# Designing an antibody against trigger factor

The target is the FKBP-type PPIase domain of trigger factor from Salinispora arenicola.

Target sequence: GDFVQIDLNATVDGEEVPGGSASNLSHEVGSKQLLPGLDEAVVGLAAGASTTFTTQLVGGDHAGRDAEVSVTVRTVKEKELP

Starting antibody Fv, numbered sequentially along each chain: VH: QVQLQQSDAELVKPGASVKISCKASGYTDDFYFIHWVKQKPEQGLEWIGYIFIATGKTKYNEKFKGKATLTADKSSSTAYMQLNSLTSEDSAVYFCKMNKGSYWGQGTTLTVSS VL: DIVMTQSQKFMSTSLGNRVSVTCKASQNVYSYVAWFQQKPGQSPKTLIYSASNRASGVPDRFTGSGSGTDFTLTINNVQSEDLAEYFCQQTYDTPLTFGGGTKLEIK

In silico complex, binder last:
Amino acid sequence: GDFVQIDLNATVDGEEVPGGSASNLSHEVGSKQLLPGLDEAVVGLAAGASTTFTTQLVGGDHAGRDAEVSVTVRTVKEKELP
Amino acid sequence: QVQLQQSDAELVKPGASVKISCKASGYTDDFYFIHWVKQKPEQGLEWIGYIFIATGKTKYNEKFKGKATLTADKSSSTAYMQLNSLTSEDSAVYFCKMNKGSYWGQGTTLTVSS
Amino acid sequence: DIVMTQSQKFMSTSLGNRVSVTCKASQNVYSYVAWFQQKPGQSPKTLIYSASNRASGVPDRFTGSGSGTDFTLTINNVQSEDLAEYFCQQTYDTPLTFGGGTKLEIK
Repeated sequence: GDFVQIDLNATVDGEEVPGGSASNLSHEVGSKQLLPGLDEAVVGLAAGASTTFTTQLVGGDHAGRDAEVSVTVRTVKEKELP
Repeated sequence: QVQLQQSDAELVKPGASVKISCKASGYTDDFYFIHWVKQKPEQGLEWIGYIFIATGKTKYNEKFKGKATLTADKSSSTAYMQLNSLTSEDSAVYFCKMNKGSYWGQGTTLTVSS
Repeated sequence: DIVMTQSQKFMSTSLGNRVSVTCKASQNVYSYVAWFQQKPGQSPKTLIYSASNRASGVPDRFTGSGSGTDFTLTINNVQSEDLAEYFCQQTYDTPLTFGGGTKLEIK
């Protein structure tokens, strides 16, 4: 439901991936739209908090391979009140 | 600024074991990898493996499985490589390298002599 | 294992010249190649990552290019401090293999 503004960093086998850094992305928690495991990783994180998760990449030069991803939550936006 | 400080040179006998350390300073995050590299003049550079500091996950070059064991102490930001059953073929300079920012340690010279 | 081949073991040049060090991968490694400089008695220093990105503090005269299997490190306006050995490394798939090195001499 809620939207988070996040920063991502991904690595494969201990090396940075070209284009694997992104900052200030808007992500709706529960949407499952960016990366497998992202929603689970950001659940309960406060603004400014970081965590790491492993995901299998679905596209790009490393499709089908595991990546270690760092995610930092910048801000949390509540869903509009009905 | 990030620095990787390796332990001092070692002179050891065949059959012994050695544990080389690599301490990272100037970096406060645990989301990084330490790679280990062997260098002999006639063989160039060989990748040994890596350890992911945040989790302790390792991956090895098959050539070094059973020879090298990679560990880390997350609280001290120190990675370790143990080399077992040493022979003269293990005499080399060993480097650690951090993936983030591509920093290299100064190298640890290992001499295995009878 | 992906084999990285640097066909020139030695290269000689003069100050101010342009040199190109080549590296060929045995299979597609996309853009996942790094270049390192190693001076005698020193640890390697990263020059280039991801085929073309200069590492922090590396002079503009060092450039990397290529993708797929053919990669080049170009040194423009060669300086006396560029006397070193240069290694490529593929960073696409483990084991993360290095080329055999190219020694650059300044005559």

All structures and effects on binding here are a model's predictions, not measurements.

## 1. Is the heavy Y50F, light T91H mutant a stronger or weaker binder than the starting design?

Stronger, the model predicts. Heavy Tyr50 in CDR-H2 hydrogen-bonds to target Asp13. Phenylalanine gives up that bond but lies against both Asp13 and Gly14. In CDR-L3, light His91 touches target Glu15, as threonine did. Closer packing along this loop may explain the gain, though neither replacement can be credited alone. This mutant becomes the reference.

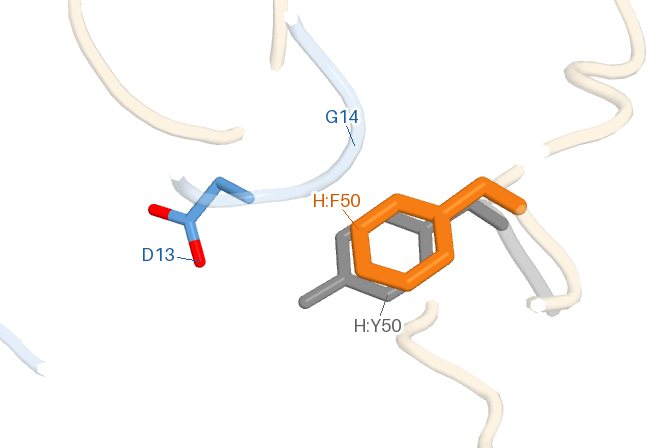
Heavy Y50F beside target Asp13 and Gly14, with the old side chain gray, the new one orange and target residues blue. In every panel, a dashed line is a polar contact in that particular model; only those that persist from model to model count as bonds in the text.

## 2. Would heavy F33K help or hurt the interaction with the target?

It is predicted to hurt badly. Heavy Phe33 in CDR-H1 rests against target Thr11, Gly14 and Glu68, whereas the lysine mutant cannot be placed reliably on the target. Despite the acids nearby, a flexible, charged chain seems a poor substitute for a flat ring. Phe33 stays.

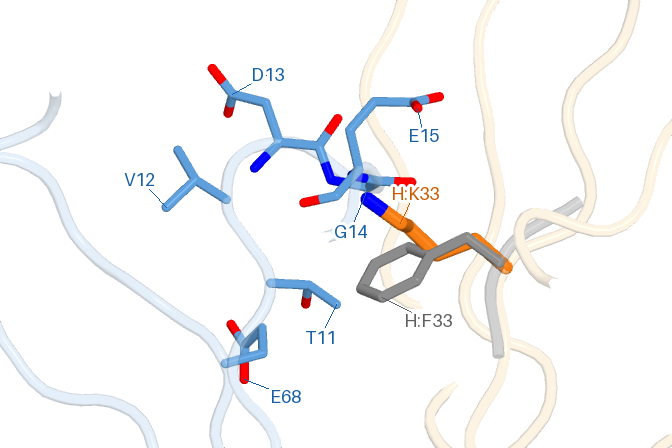
Heavy F33K laid onto the reference pose, near target Thr11, Gly14 and Glu68.

## 3. After heavy F31N and light Y32E, how well does the antibody bind?

Probably less well. In the reference, heavy Phe31 in CDR-H1 covers target Thr52, Glu68, Val69 and Ser70. Light Tyr32 in CDR-L1 touches target Pro18, Asp61 and His62, and hydrogen-bonds to Asp61. The mutant's binding position is uncertain. Losing the rings or putting an acid near Asp61 could be responsible, and both replacements are dropped.

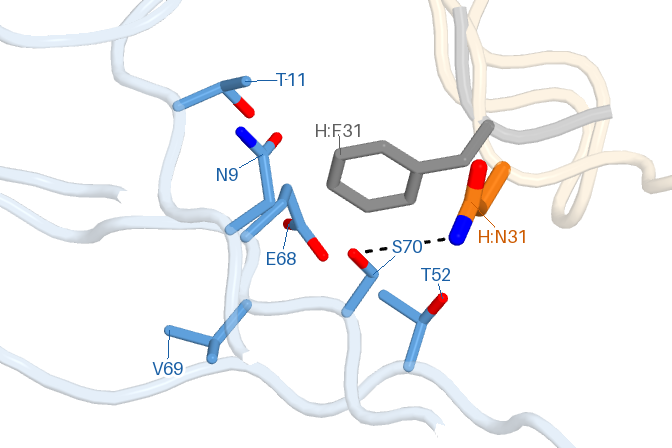
Heavy F31N with target Thr52, Glu68, Val69 and Ser70.

## 4. Would you expect heavy F33Y to destabilise the complex?

No, its stability likely stays about the same. Tyrosine keeps phenylalanine's contacts with target Thr11 and Gly14 and adds a hydrogen bond to Thr11, but loses touch with Glu68. The ring seems to matter more than the hydroxyl. The reference keeps Phe33.

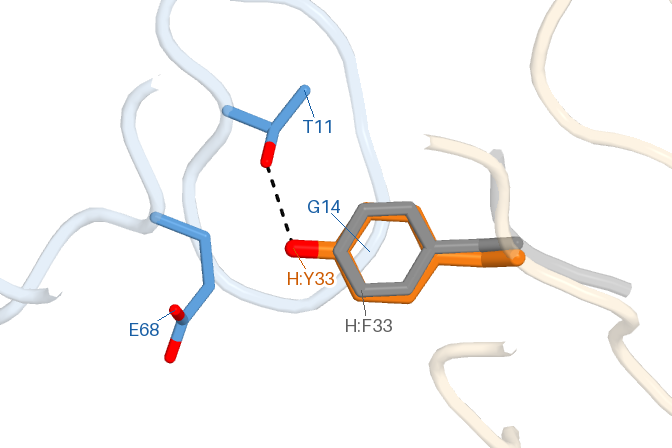
Heavy F33Y with target Thr11, Gly14 and Glu68.

## 5. Does heavy N99Q weaken the interaction?

Yes, sharply, according to the prediction. Heavy Asn99 in CDR-H3 only grazes target Thr11, Gly14 and Glu16, yet lengthening it by one carbon leaves the model unsure how the antibody docks. Those faint contacts do not explain such a loss, though space may be tight. Asn99 stays.

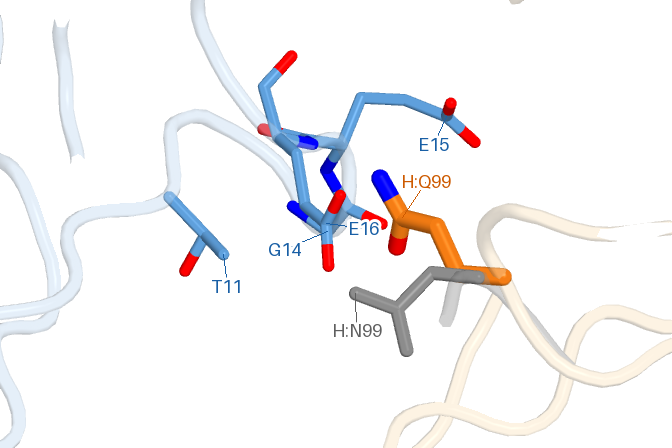
Heavy N99Q laid onto the reference pose, near target Thr11, Gly14, Glu15 and Glu16.

## 6. Is the heavy F52A, light Y32G mutant a stronger or weaker binder than the reference?

Neither: it is predicted to bind about equally well. Heavy Phe52 in CDR-H2 lies against target Thr52 and Glu68, and light Tyr32 against target Pro18, Asp61 and His62. Neither small substitute keeps a consistent hold on the target, so the contacts cannot explain the tie. The reference is unchanged.

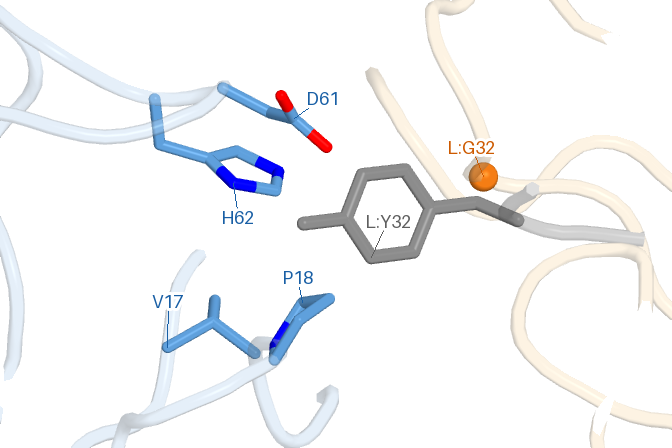
Light Y32G with target Pro18, Asp61 and His62.

## 7. Would light L96H help or hurt the interaction?

It should help, by the model's estimate. Light Leu96 in CDR-L3 touches target Glu15, while histidine meets Asp13 instead. A polar ring plausibly suits this acidic loop better than a greasy side chain, although no new hydrogen bond appears. This mutant is the new reference.

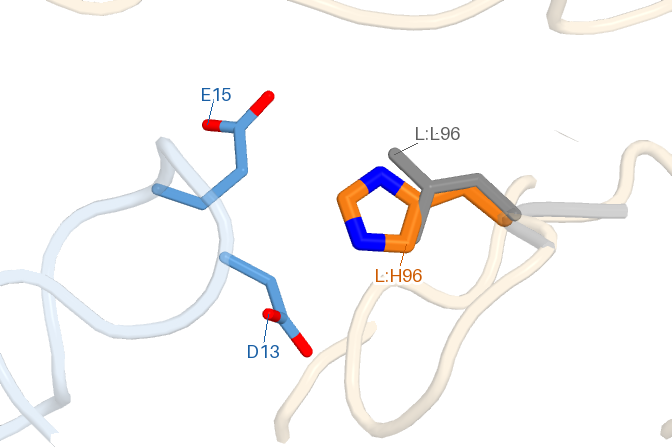
Light L96H with target Asp13 and Glu15.

## 8. After heavy K100Q and light Y32V, how well does the antibody bind?

Probably less well than before. Heavy Lys100 in CDR-H3 merely brushes target Asn9 and Glu16, and glutamine brushes only Glu16. Light Val32 keeps tyrosine's contact with target Pro18 but loses Asp61 and His62, while light Tyr92 loses its hydrogen bond to the Asp61 backbone. A looser grip on that loop may be the cause, though removing a positive charge could contribute. Neither replacement is kept.

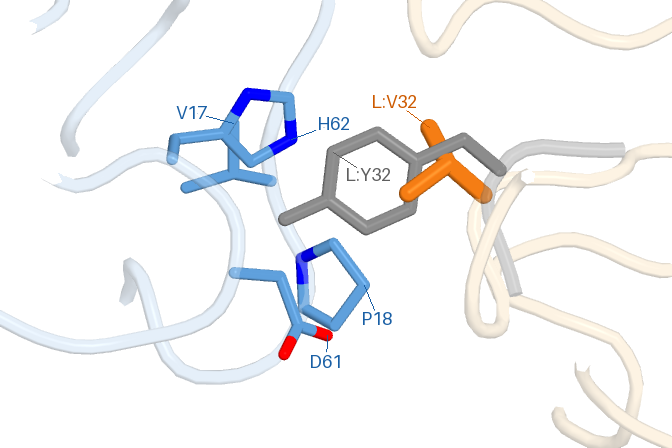
Light Y32V with target Pro18, Asp61 and His62.

## 9. Would you expect light S50K and light Y92L to destabilise the complex?

Yes, the complex is likely destabilised. Light Lys50 in CDR-L2 touches target Pro18, as serine did. In CDR-L3, Leu92 retains the backbone hydrogen bond to target Arg65 but loses tyrosine's contact with His62 and its bond to the Asp61 backbone. Heavy Asn99 also loses a hydrogen bond that it makes to target Glu16 in the current reference. The missing ring is a plausible but unproven culprit, and the reference stands.

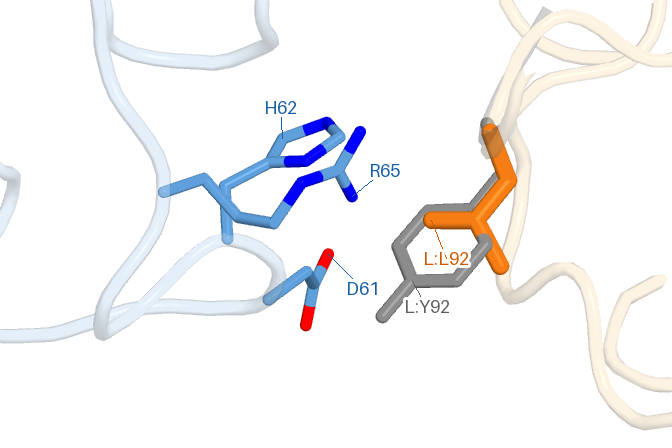
Light Y92L with target Asp61, His62 and Arg65.

## 10. Does heavy F52Y weaken the interaction?

No, the predicted interaction tightens. In the current reference, heavy Phe52 touches only target Glu68. Tyrosine keeps that contact, reaches Thr52 and hydrogen-bonds to it. Heavy Phe31 also shifts from target Thr11, Glu68 and Val69 to Ser50 and Thr51. The hydroxyl appears to find a good partner on this polar strand, and the mutant becomes the reference.

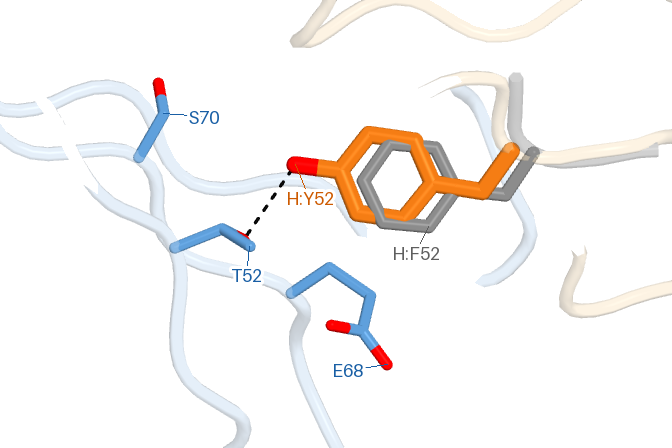
Heavy F52Y with target Thr52, Glu68 and Ser70.

## 11. Is the light S31I, light Y92F mutant a stronger or weaker binder than the reference?

A stronger one, in the prediction. Light Ser31 in CDR-L1 hardly reaches target Pro18, but isoleucine settles against it, a natural hydrophobic pairing. Light Phe92 loses tyrosine's bond to the target Asp61 backbone yet stays against Asp61 and His62, and its own backbone bond moves from His62 to Arg65.

Elsewhere, light Tyr32 regains its bond to target Asp61 and leaves Val17, while heavy Asn99 loses its bond to target Glu16. Either replacement could drive the gain, and both enter the reference.

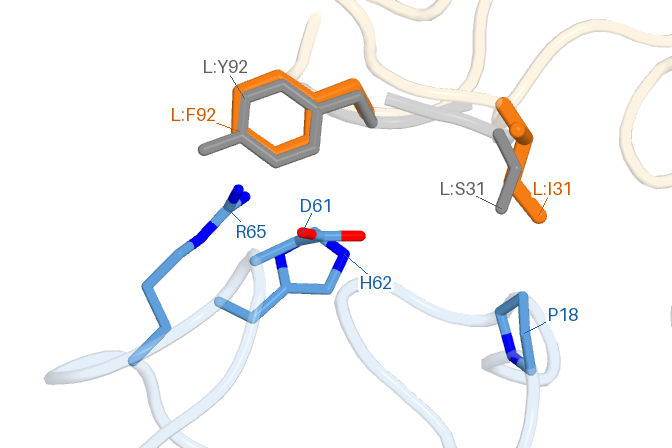
Light Y92F and S31I with target Pro18, Asp61, His62 and Arg65.

## 12. Would light Y30R help or hurt the interaction?

Neither, really, as modelled. Light Tyr30 in CDR-L1 touches target Asp61, and arginine adds a salt bridge to that contact. The cost of pulling the charges away from water may cancel the benefit. Tyr30 stays.

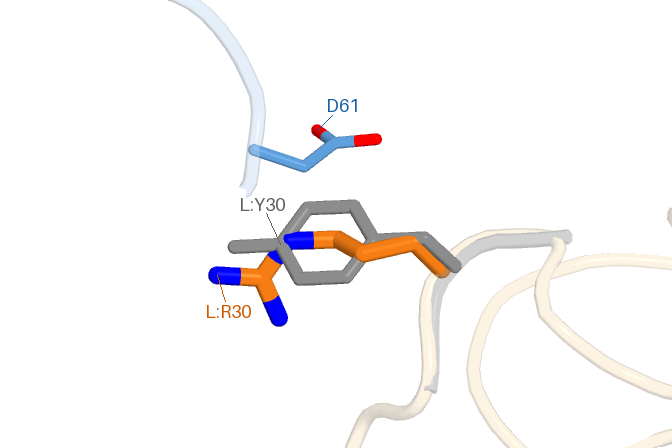
Light Y30R with target Asp61.

## 13. After heavy Y52F and light H91S, how well does the antibody bind?

Probably less well. Heavy Phe52 still touches target Thr52 and Glu68 but cannot make the hydrogen bond to Thr52, and heavy Phe31 slides back to its earlier contacts. Light Ser91 touches target Glu15, as histidine did. The loss fits mutant 10 in reverse, though serine may share the blame. The reference is retained.

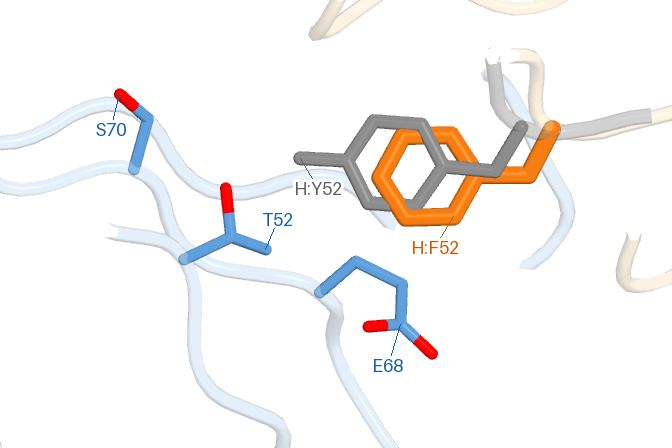
Heavy Y52F with target Thr52, Glu68 and Ser70.

## 14. Would you expect light Y32V alone to destabilise the complex?

Yes, the model predicts a large loss. Valine touches only target Pro18, giving up His62 and the hydrogen bond to Asp61, and light Phe92 loses Asp61 too. Tyrosine seems to tie the two target loops together. That cannot be the whole story, since glycine was tolerated alongside heavy F52A in an earlier reference. Tyr32 stays.

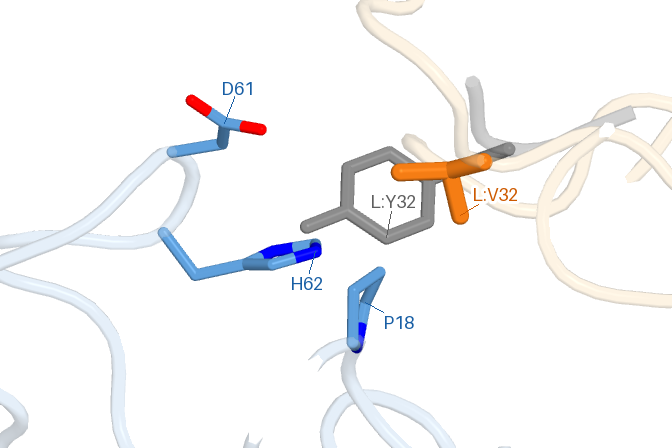
Light Y32V with target Pro18, Asp61 and His62.

## 15. Does heavy N99V weaken the interaction?

Yes, binding is expected to weaken. Where asparagine skims target Thr11, Gly14, Glu15 and Glu16, valine presses against Glu15. Light His96 also gains contact with that glutamate, but heavy His35 loses its hydrogen bond to it and heavy Lys97 its salt bridge. Together with N99Q, this suggests that Asn99 fits without disturbing its neighbours, and it is kept.

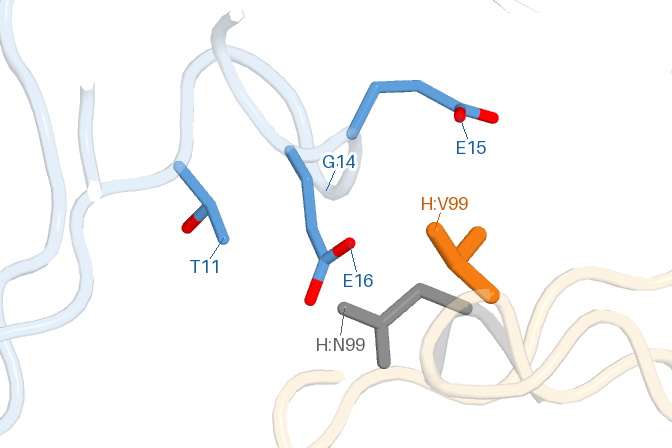
Heavy N99V with target Thr11, Gly14, Glu15 and Glu16.

## What this target wants

The best design is mutant 11, which carries heavy Y50F and F52Y and light S31I, T91H, Y92F and L96H. Its interface is confidently modelled, and its predicted binding is far better than the starting design's.

Final sequence: VH: QVQLQQSDAELVKPGASVKISCKASGYTDDFYFIHWVKQKPEQGLEWIGFIYIATGKTKYNEKFKGKATLTADKSSSTAYMQLNSLTSEDSAVYFCKMNKGSYWGQGTTLTVSS VL: DIVMTQSQKFMSTSLGNRVSVTCKASQNVYIYVAWFQQKPGQSPKTLIYSASNRASGVPDRFTGSGSGTDFTLTINNVQSEDLAEYFCQQHFDTPHTFGGGTKLEIK

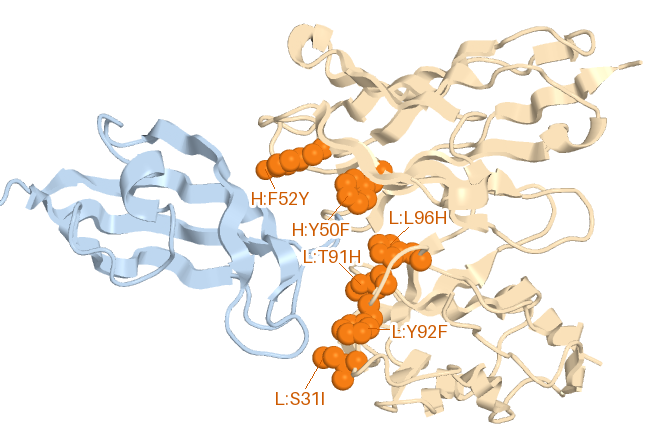
The final complex, with the target pale blue, the antibody pale orange and the changed side chains as orange spheres.

Around the acidic target loop from Asp13 to Glu15, the predictions favor rings and polar partners: an aromatic at heavy 33, histidine at light 96 and, supported as a pair, heavy Phe50 with light His91. Heavy His35 and Lys97 hold target Glu15, and heavy Lys59 pairs with target Asp13, though these three were never varied.

On the target's strands, the predictions favor heavy Tyr52 for its hydrogen bond to Thr52, with heavy Phe31 alongside and heavy Lys57 pairing with target Glu68. At target Pro18, Asp61 and His62, they favor light Tyr32 and the combination of hydrophobic Ile31 and aromatic Phe92, while light Asp93 pairs with target Arg65.

They argue against lysine at heavy 33, valine at light 32, and glutamine or valine at heavy 99. An extra hydrogen bond or salt bridge is not enough in itself: heavy F33Y and light Y30R each add one with no predicted gain.